# Recognition of a HIT domain-containing protein by a minibinder

The surface covered by the binder was a hydrophobic patch on a HIT domain-containing protein, formed by a short helix and neighboring loops and bordered by charged side chains. A 93-residue minibinder lay against it, chiefly through its β-strands. All structures and effects on binding described here came from computation rather than experiment.

Target sequence: MSEDCIFCKIVNGQIPSKKVFENDTNIAFLDIRPISTGHTVVIPKKHYSTIEKLPDEEVGNLFKAVKRVALLLHEKLEIDGYNIVQNNYKAAGQVVEHSHVHIIPRNKGDRKIELNVPKEGASEEQLDQVLEKIMA

Starting binder sequence: DDDDDEKVTYKAKAPFKDKKEGKKASKALMKEMFELSDKYSDIMKLFRSPLKKDKKTGDYIIYLWVYARDPDKEFKKDLFNILKKHGAKLVPQ

Modelled complex:
């Protein structure tokens, strides 16, 4: 447990939370500033900052918990869908450096998450250049 | 790994003498804390306790935890002004 991590404090009970799910490896709780009703955060009990820092087994445990919680929200809140989002690093909007997955309930036309749609598609040359850089 | 970022969690205690007044006052406090969270959404996370009676003093208390990454002088000023306005004080973890 990291003493400076606010999510670790939630795991150890120092900070109260509205728990939706808990097993030996993961805990899920409601976000108090929900993007939509039922917005839930799923975290590993062990402290890992970003997805590549989790051991493969812990990635599996995390996303099994995410799946179980998503199914529960879909059924119990009778929602049309949900987004599963993990922000890794500051550039992607990560604030707390403890790996966490958002499950965000969605209904038709709610516009709770809007993406910047690019004007144009990528050219074959652009795709080839990116692929070459990745595969080098 | 050594982060370049300073990570701070502020814990604050807001006491109220009366349960009915405490419910109203804590709602007002949380409204301003949510506005602060919106302004600093890229660095700040907010958590709270239920409003609960303290057996020793008889006050009704809400606790707040404010996580901030690299809080600057403006953030600290805004936070502390809200806490002061609502009679909340920083306390040890």
């Amino acid at each position: 447990m990291s003493e400076d991590c606010i999510f670790c404090k939630i795991v150890n009970g120092q900070i109260p939370s509205k728990k939706v799910f808990e097993n030996d490896t993961n805990i899920a709780f409601l976000d108090i500033r929900p993007i939509s009703t039922g917005h839930t955060v799923v975290i590993p009990k062990k402290h890992y900052s970003t997805i590549e820092k989790l051991p493969d087994e812990e990635v599996g445990n995390l996303f099994k918990a995410v799946k179980r919680v998503a199914l529960l929200l879909h059924e119990k809140l009778e929602i049309d869908g949900y987004n599963i989002v993990q922000n890794n690093y500051k550039a992607a909007g990560q604030v707390v450096e403890h790996s966490h997955v958002h499950i965000i309930p969605r209904n038709k036309g709610d516009r709770k998450i809007e993406l910047n749609v690019p004007k144009e598609g990528a050219s074959e040359e652009q795709l080839d250049q990116v692929l070459e850089k990745i595969m080098a | 790994d050594d982060d370049d970022d300073e990570k701070v969690t502020y814990k604050a205690k807001a006491p109220f003498k009366d349960k009915k007044e405490g419910k109203k006052a804590s709602k007002a406090l949380m409204k301003e804390m949510f506005e602060l969270s919106d302004k600093y959404s890229d660095i700040m996370k907010l958590f709270r306790s239920p409003l609960k009676k303290d057996k020793k003093t008889g006050d009704y208390i809400i606790y707040l935890w404010v996580y901030a990454r690299d809080p600057d002088k403006e953030f600290k000023k805004d936070l502390f002004n809200i806490l002061k306005k609502h009679g909340a004080k920083l306390v040890p973890q």

The patch comprised target I6, F7, I10, I15, P16, I32, V95 and V96, with R33, K90 and E97 at its edge. Each variant was built on and compared with the template, the best design up to that point. Substitutions always refer to the binder, and target residues are identified as such.

## D5→S, D42→L and K45→Y

D5 formed a salt bridge with target K90, loop residue D42 grazed target V95, and K45 in strand 2 lay against target V95 and V96. Predicted affinity fell far below that of the template. No reliable binding arrangement emerged, so neither the new contacts nor the responsible substitution could be identified.

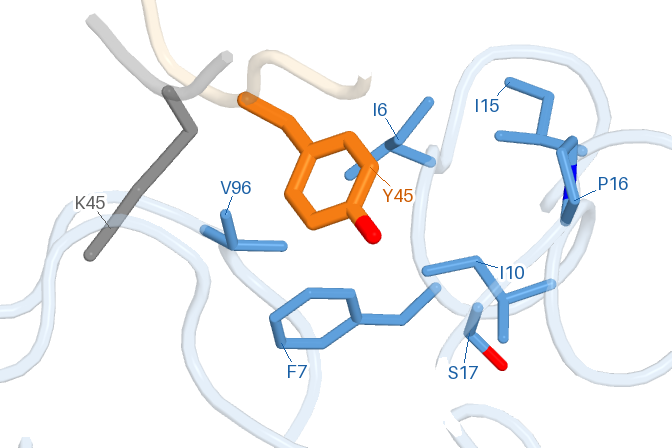
K45→Y near target I6, F7 and V96, with the old side chain gray, the new one orange and target residues blue. Each close-up shows one of several predicted models, with close polar atoms joined by dashes; the text goes by what most predictions agree on, which may be fewer bonds.

## K7→N and K45→Y

K7, in strand 1, paired with target E97, while K45 rested on the target's valines. This variant was expected to be less able to bind. Y45 met target F7 and V96 and hydrogen-bonded to target D31, but N7 scarcely reached the target, and the D5 salt bridge also disappeared. The lost charge pairs may have outweighed anything the tyrosine offered.

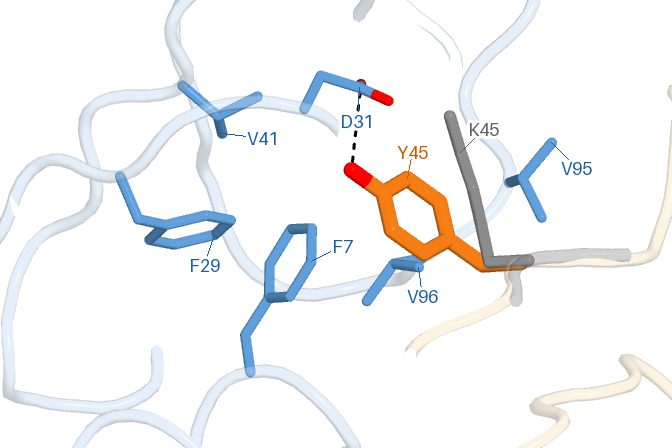
K45→Y among target F7, D31, V95 and V96.

## E35→A and D38→E

Both sites were in helix 1, where E35 had no lasting target contact and D38 formed a salt bridge with target R33. Modelled affinity stayed about level. A35 remained out of contact, E38 only brushed the arginine, and F34 lost its backbone hydrogen bond to it. These peripheral interactions apparently contributed little.

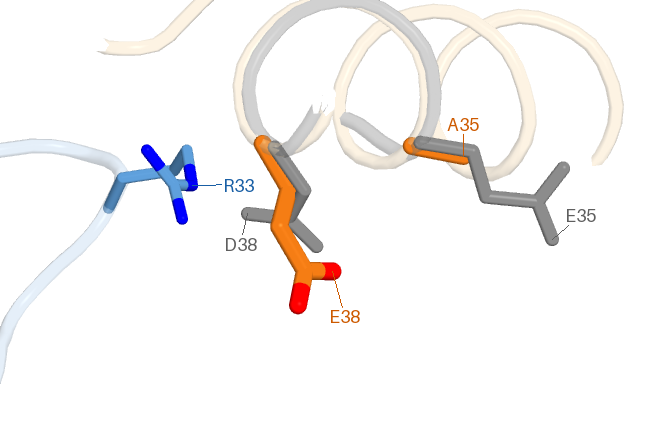
D38→E and E35→A, shown with target R33.

## S37→Q, K45→Y and F47→M

S37 in helix 1 skimmed target R33, K45 touched the valines, and F47 in strand 2 sat against target I6, F7, I10 and I15. The combination was predicted to bind better and became the template. Y45 now covered target I6, F7 and V96, M47 retained the isoleucine contacts, and Q37 remained marginal. An aromatic ring beside a flexible methionine plausibly suited this nonpolar patch, although no substitution was isolated.

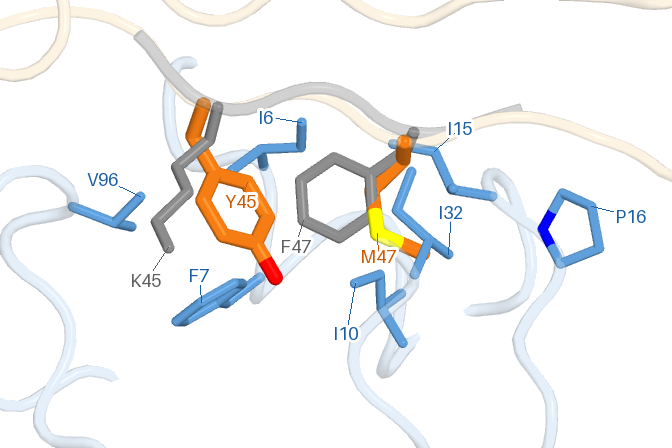
F47→M and K45→Y against target I6, F7, I10, I15 and V96.

## L46→T and Y67→A

L46 made only glancing contact with target I32, whereas Y67 in strand 4 spanned target I6, V95 and V96. In the model, the binder associated far less readily. T46 stayed marginal, and A67 reached only I6. Removing the ring probably left the valines poorly covered, though the threonine may have added to the cost.

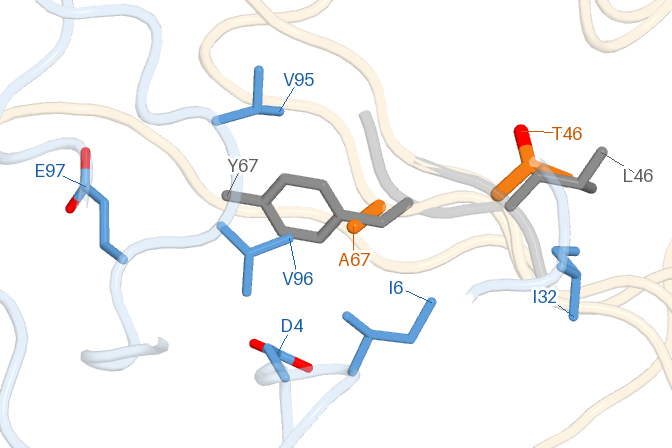
Y67→A and L46→T, with target I6, I32, V95 and V96.

## T9→I and M47→F

T9 in strand 1 touched target K9, and M47 lay among target I6, I10 and I15. The modelled complex was essentially as stable as before, and the template was kept. I9 reached target D4, C5, I6 and K9, while F47 left I6 and added target S17, F29 and I32. The broader contacts brought no evident net benefit.

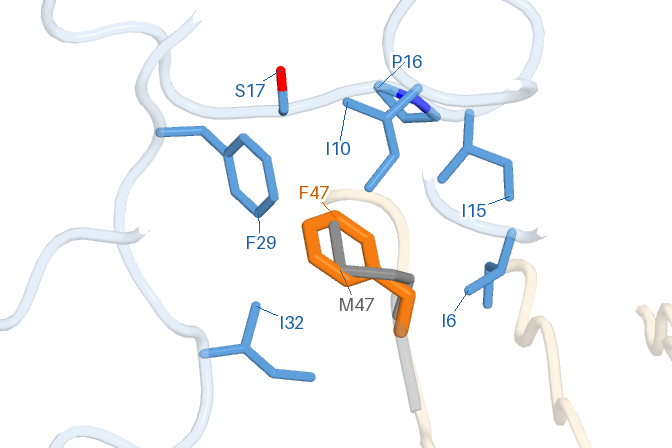
M47→F among target I6, I10, I15, S17, F29 and I32.

## T9→I and D42→L

The template's T9 rested on target K9, and D42 lay at the fringe of target V95. Predicted affinity showed no real departure from the template. I9 again spread across target D4, C5, I6 and K9, and binder R69 gained a salt bridge with target E97. L42 remained largely clear of the target, so it probably buried little nonpolar surface.

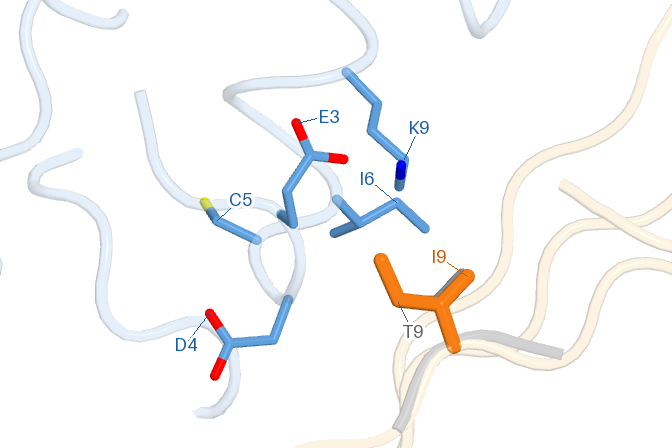
T9→I beside target D4, C5, I6 and K9.

## S41→T and D42→W

These adjacent loop residues both only skirted target V95. The variant was expected to bind less well. T41 remained peripheral, W42 settled against target G93, and R69 again paired with target E97. The contacts did not explain the decline, although bulkier residues may have strained the loop.

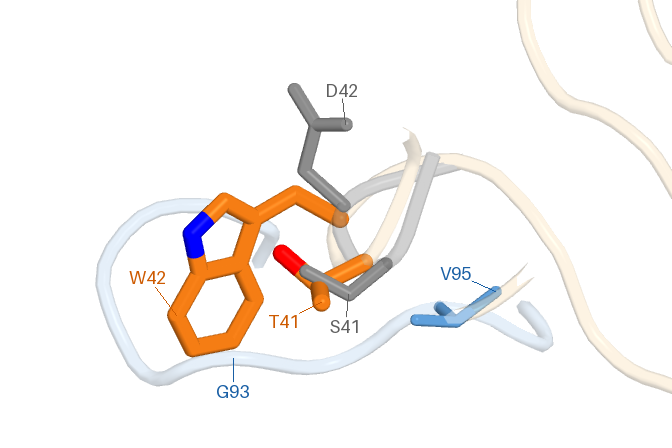
D42→W and S41→T near target G93 and V95.

## F34→N and Y67→R

F34 in helix 1 leaned on target R33 and hydrogen-bonded to it through the backbone, while Y67 covered target I6, V95 and V96. Computed affinity sank far below the template's, and the binder could not be placed reliably. A charged arginine would be a poor match for those aliphatic side chains, and losing the phenylalanine may also have disturbed the helix.

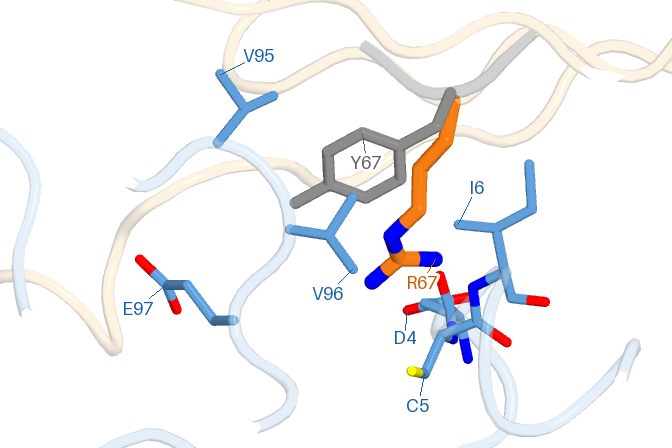
Y67→R near target I6, V95 and V96, with the variant laid onto the earlier design's pose.

## M47→Y, W65→F and Y67→S

M47 met the target's isoleucines, W65 in strand 4 covered target I15 and P16, and Y67 reached the valines. Binding was predicted to be much weaker. Y47 extended to target S17, F29 and I32 and hydrogen-bonded to the backbone of target L30, and F65 added target I6. S67, however, touched only I6. The resemblance to the alanine variant pointed to the missing ring at 67, without clearing the other substitutions.

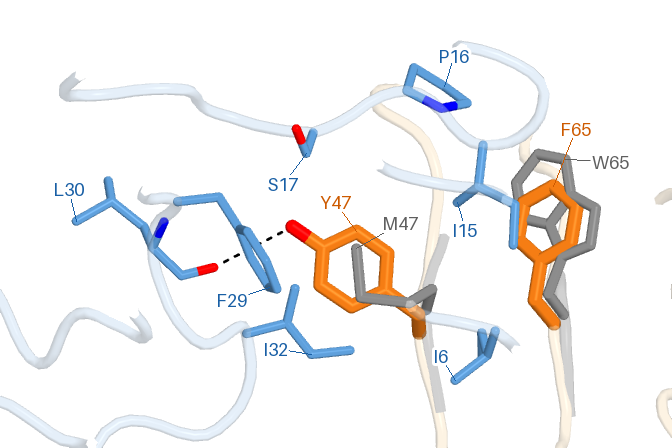
M47→Y and W65→F among target I6, I15, P16, F29, L30 and I32.

## K7→T, D42→S and L46→F

K7 supplied a salt bridge to target E97, while D42 and L46 only brushed target V95 and I32, respectively. The variant was computed to bind far less readily, and no dependable complex was obtained. Threonine could not replace the lysine's charge, and a larger residue at 46 may have disrupted the binder's own packing.

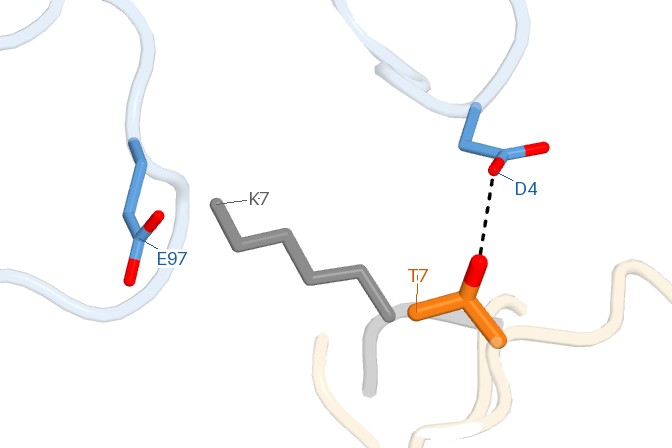
K7→T with target D4 and E97.

## T9→I and K76→E

T9 touched target K9, and K76 in helix 2 had no persistent contact with the target. When the pair was modelled, the complex was stabilized, and this variant became the template. I9 lay along target D4, C5, I6 and K9, while E76 stayed out of contact. Since T9→I had brought no net gain with other partners, its wider reach was not a sufficient explanation. The charge reversal may have helped indirectly.

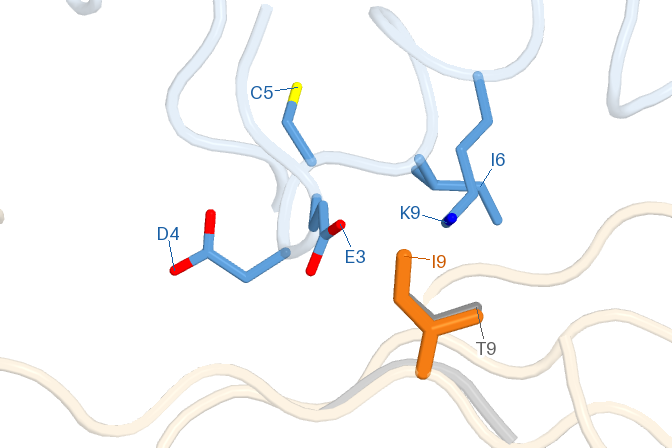
T9→I against target D4, C5, I6 and K9.

## K7→N, D42→L and I43→G

K7 rested on target D4 and paired with target E97, while loop residues D42 and I43 grazed target V95. Predicted affinity declined. N7 offered E97 a hydrogen bond in place of the salt bridge, L42 met target G93, and G43 remained marginal. Every variant lacking K7 had fared worse, suggesting that this acidic edge preferred a positive charge.

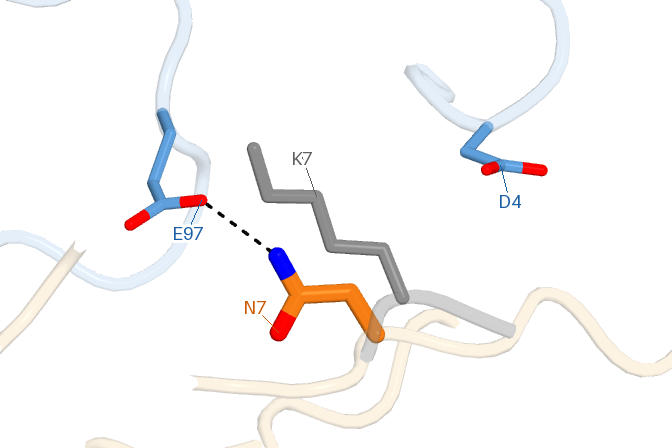
K7→N beside target D4 and E97.

## I43→G, R48→S and I61→V

I43 skimmed target V95, R48 in strand 2 skimmed target P16 and I32, and I61 in strand 4 made no stable target contact. The variant was expected to bind about as well as the template, which was retained. The new residues were equally peripheral, and binder P50 lost contact with target P16. These sites apparently tolerated smaller side chains.

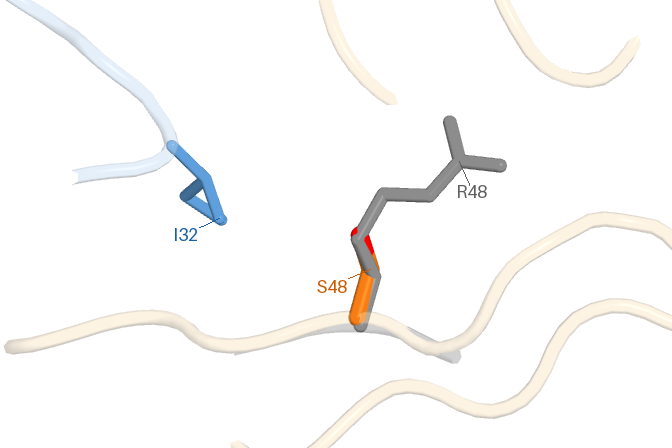
R48→S near target I32.

## L46→V, M47→F and W65→Y

L46 lay at the edge of target I32, M47 contacted target I6, I10, I15 and I32, and W65 covered target I15 and P16. Modelled affinity dropped sharply. V46 remained marginal, F47 again shifted toward target S17 and F29, and Y65 gained I6 but lost P16. Because phenylalanine at 47 had been tolerated earlier, the smaller ring at 65 or the change at 46 seemed the likelier cause.

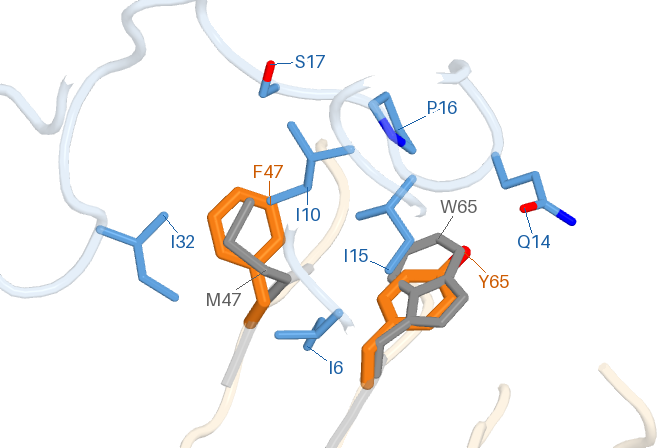
M47→F and W65→Y among target I6, I10, I15, P16, S17 and I32.

## D2→L, M47→S and R69→A

Loop residue D2 lay against the like-charged target E97, and M47 sat among the isoleucines. R69 in strand 4 touched target K90, paired with E97 and hydrogen-bonded to the backbone of target Q94 and V95. Binding was predicted to be much poorer, with no trustworthy placement of the binder. Shortening 47 and 69 probably removed a nonpolar anchor and a polar one together.

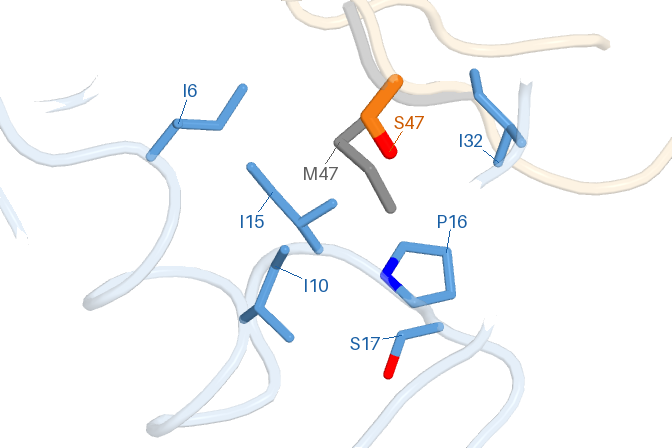
M47→S near target I6, I10, I15 and I32, with the variant laid onto the earlier design's pose.

## M47→N and R69→N

M47 occupied the hydrophobic patch, and R69 engaged target E97 and the adjoining backbone. The modelled binder associated far less readily. It also adopted a different position, with N47 hydrogen-bonded to the backbone of target K19 and N69 just reaching target E75. Short, neutral amides apparently could not maintain the original arrangement.

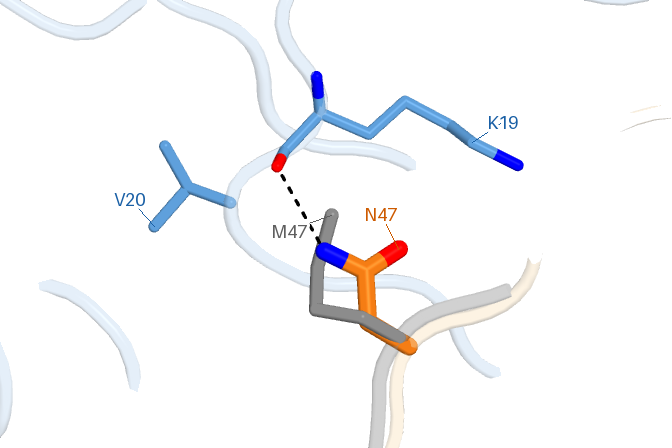
M47→N near target K19 and V20, with the old binder laid onto the new pose.

## What the target favored

The best design carried T9→I, S37→Q, K45→Y, F47→M and K76→E. It was predicted to bind far better than the starting binder, with a confidently modelled interface.

Final binder sequence: DDDDDEKVIYKAKAPFKDKKEGKKASKALMKEMFELQDKYSDIMYLMRSPLKKDKKTGDYIIYLWVYARDPDKEFEKDLFNILKKHGAKLVPQ

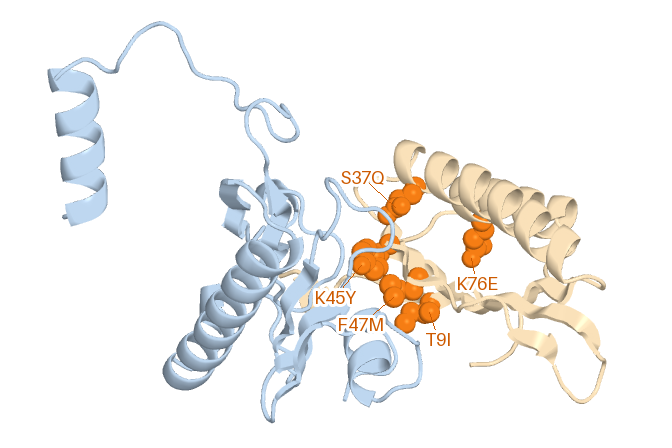
The final complex, with the target pale blue, the binder pale orange and side chains differing from the start as orange spheres.

The predictions favored large nonpolar and aromatic side chains over the target's hydrophobic patch: binder Y45 on I6, F7 and V96, methionine or phenylalanine at 47 among the isoleucines, W65 on I15 and P16, and Y67 on I6, V95 and V96. Binder I9 extended this cover along the patch's edge. At the rim, they favored positively charged K7 and R69 facing target E97, with the arginine also reaching the target backbone. Binder positions 35, 38, 43, 48 and 61 appeared more permissive.

Because substitutions came in groups, the cautions remained inferences. The predictions argued against small or charged residues at 67, short polar ones at 47, neutral ones at 7 or 69, and tryptophan at 42. They also favored leaving W65 and L46 intact, even though the leucine hardly reached the target.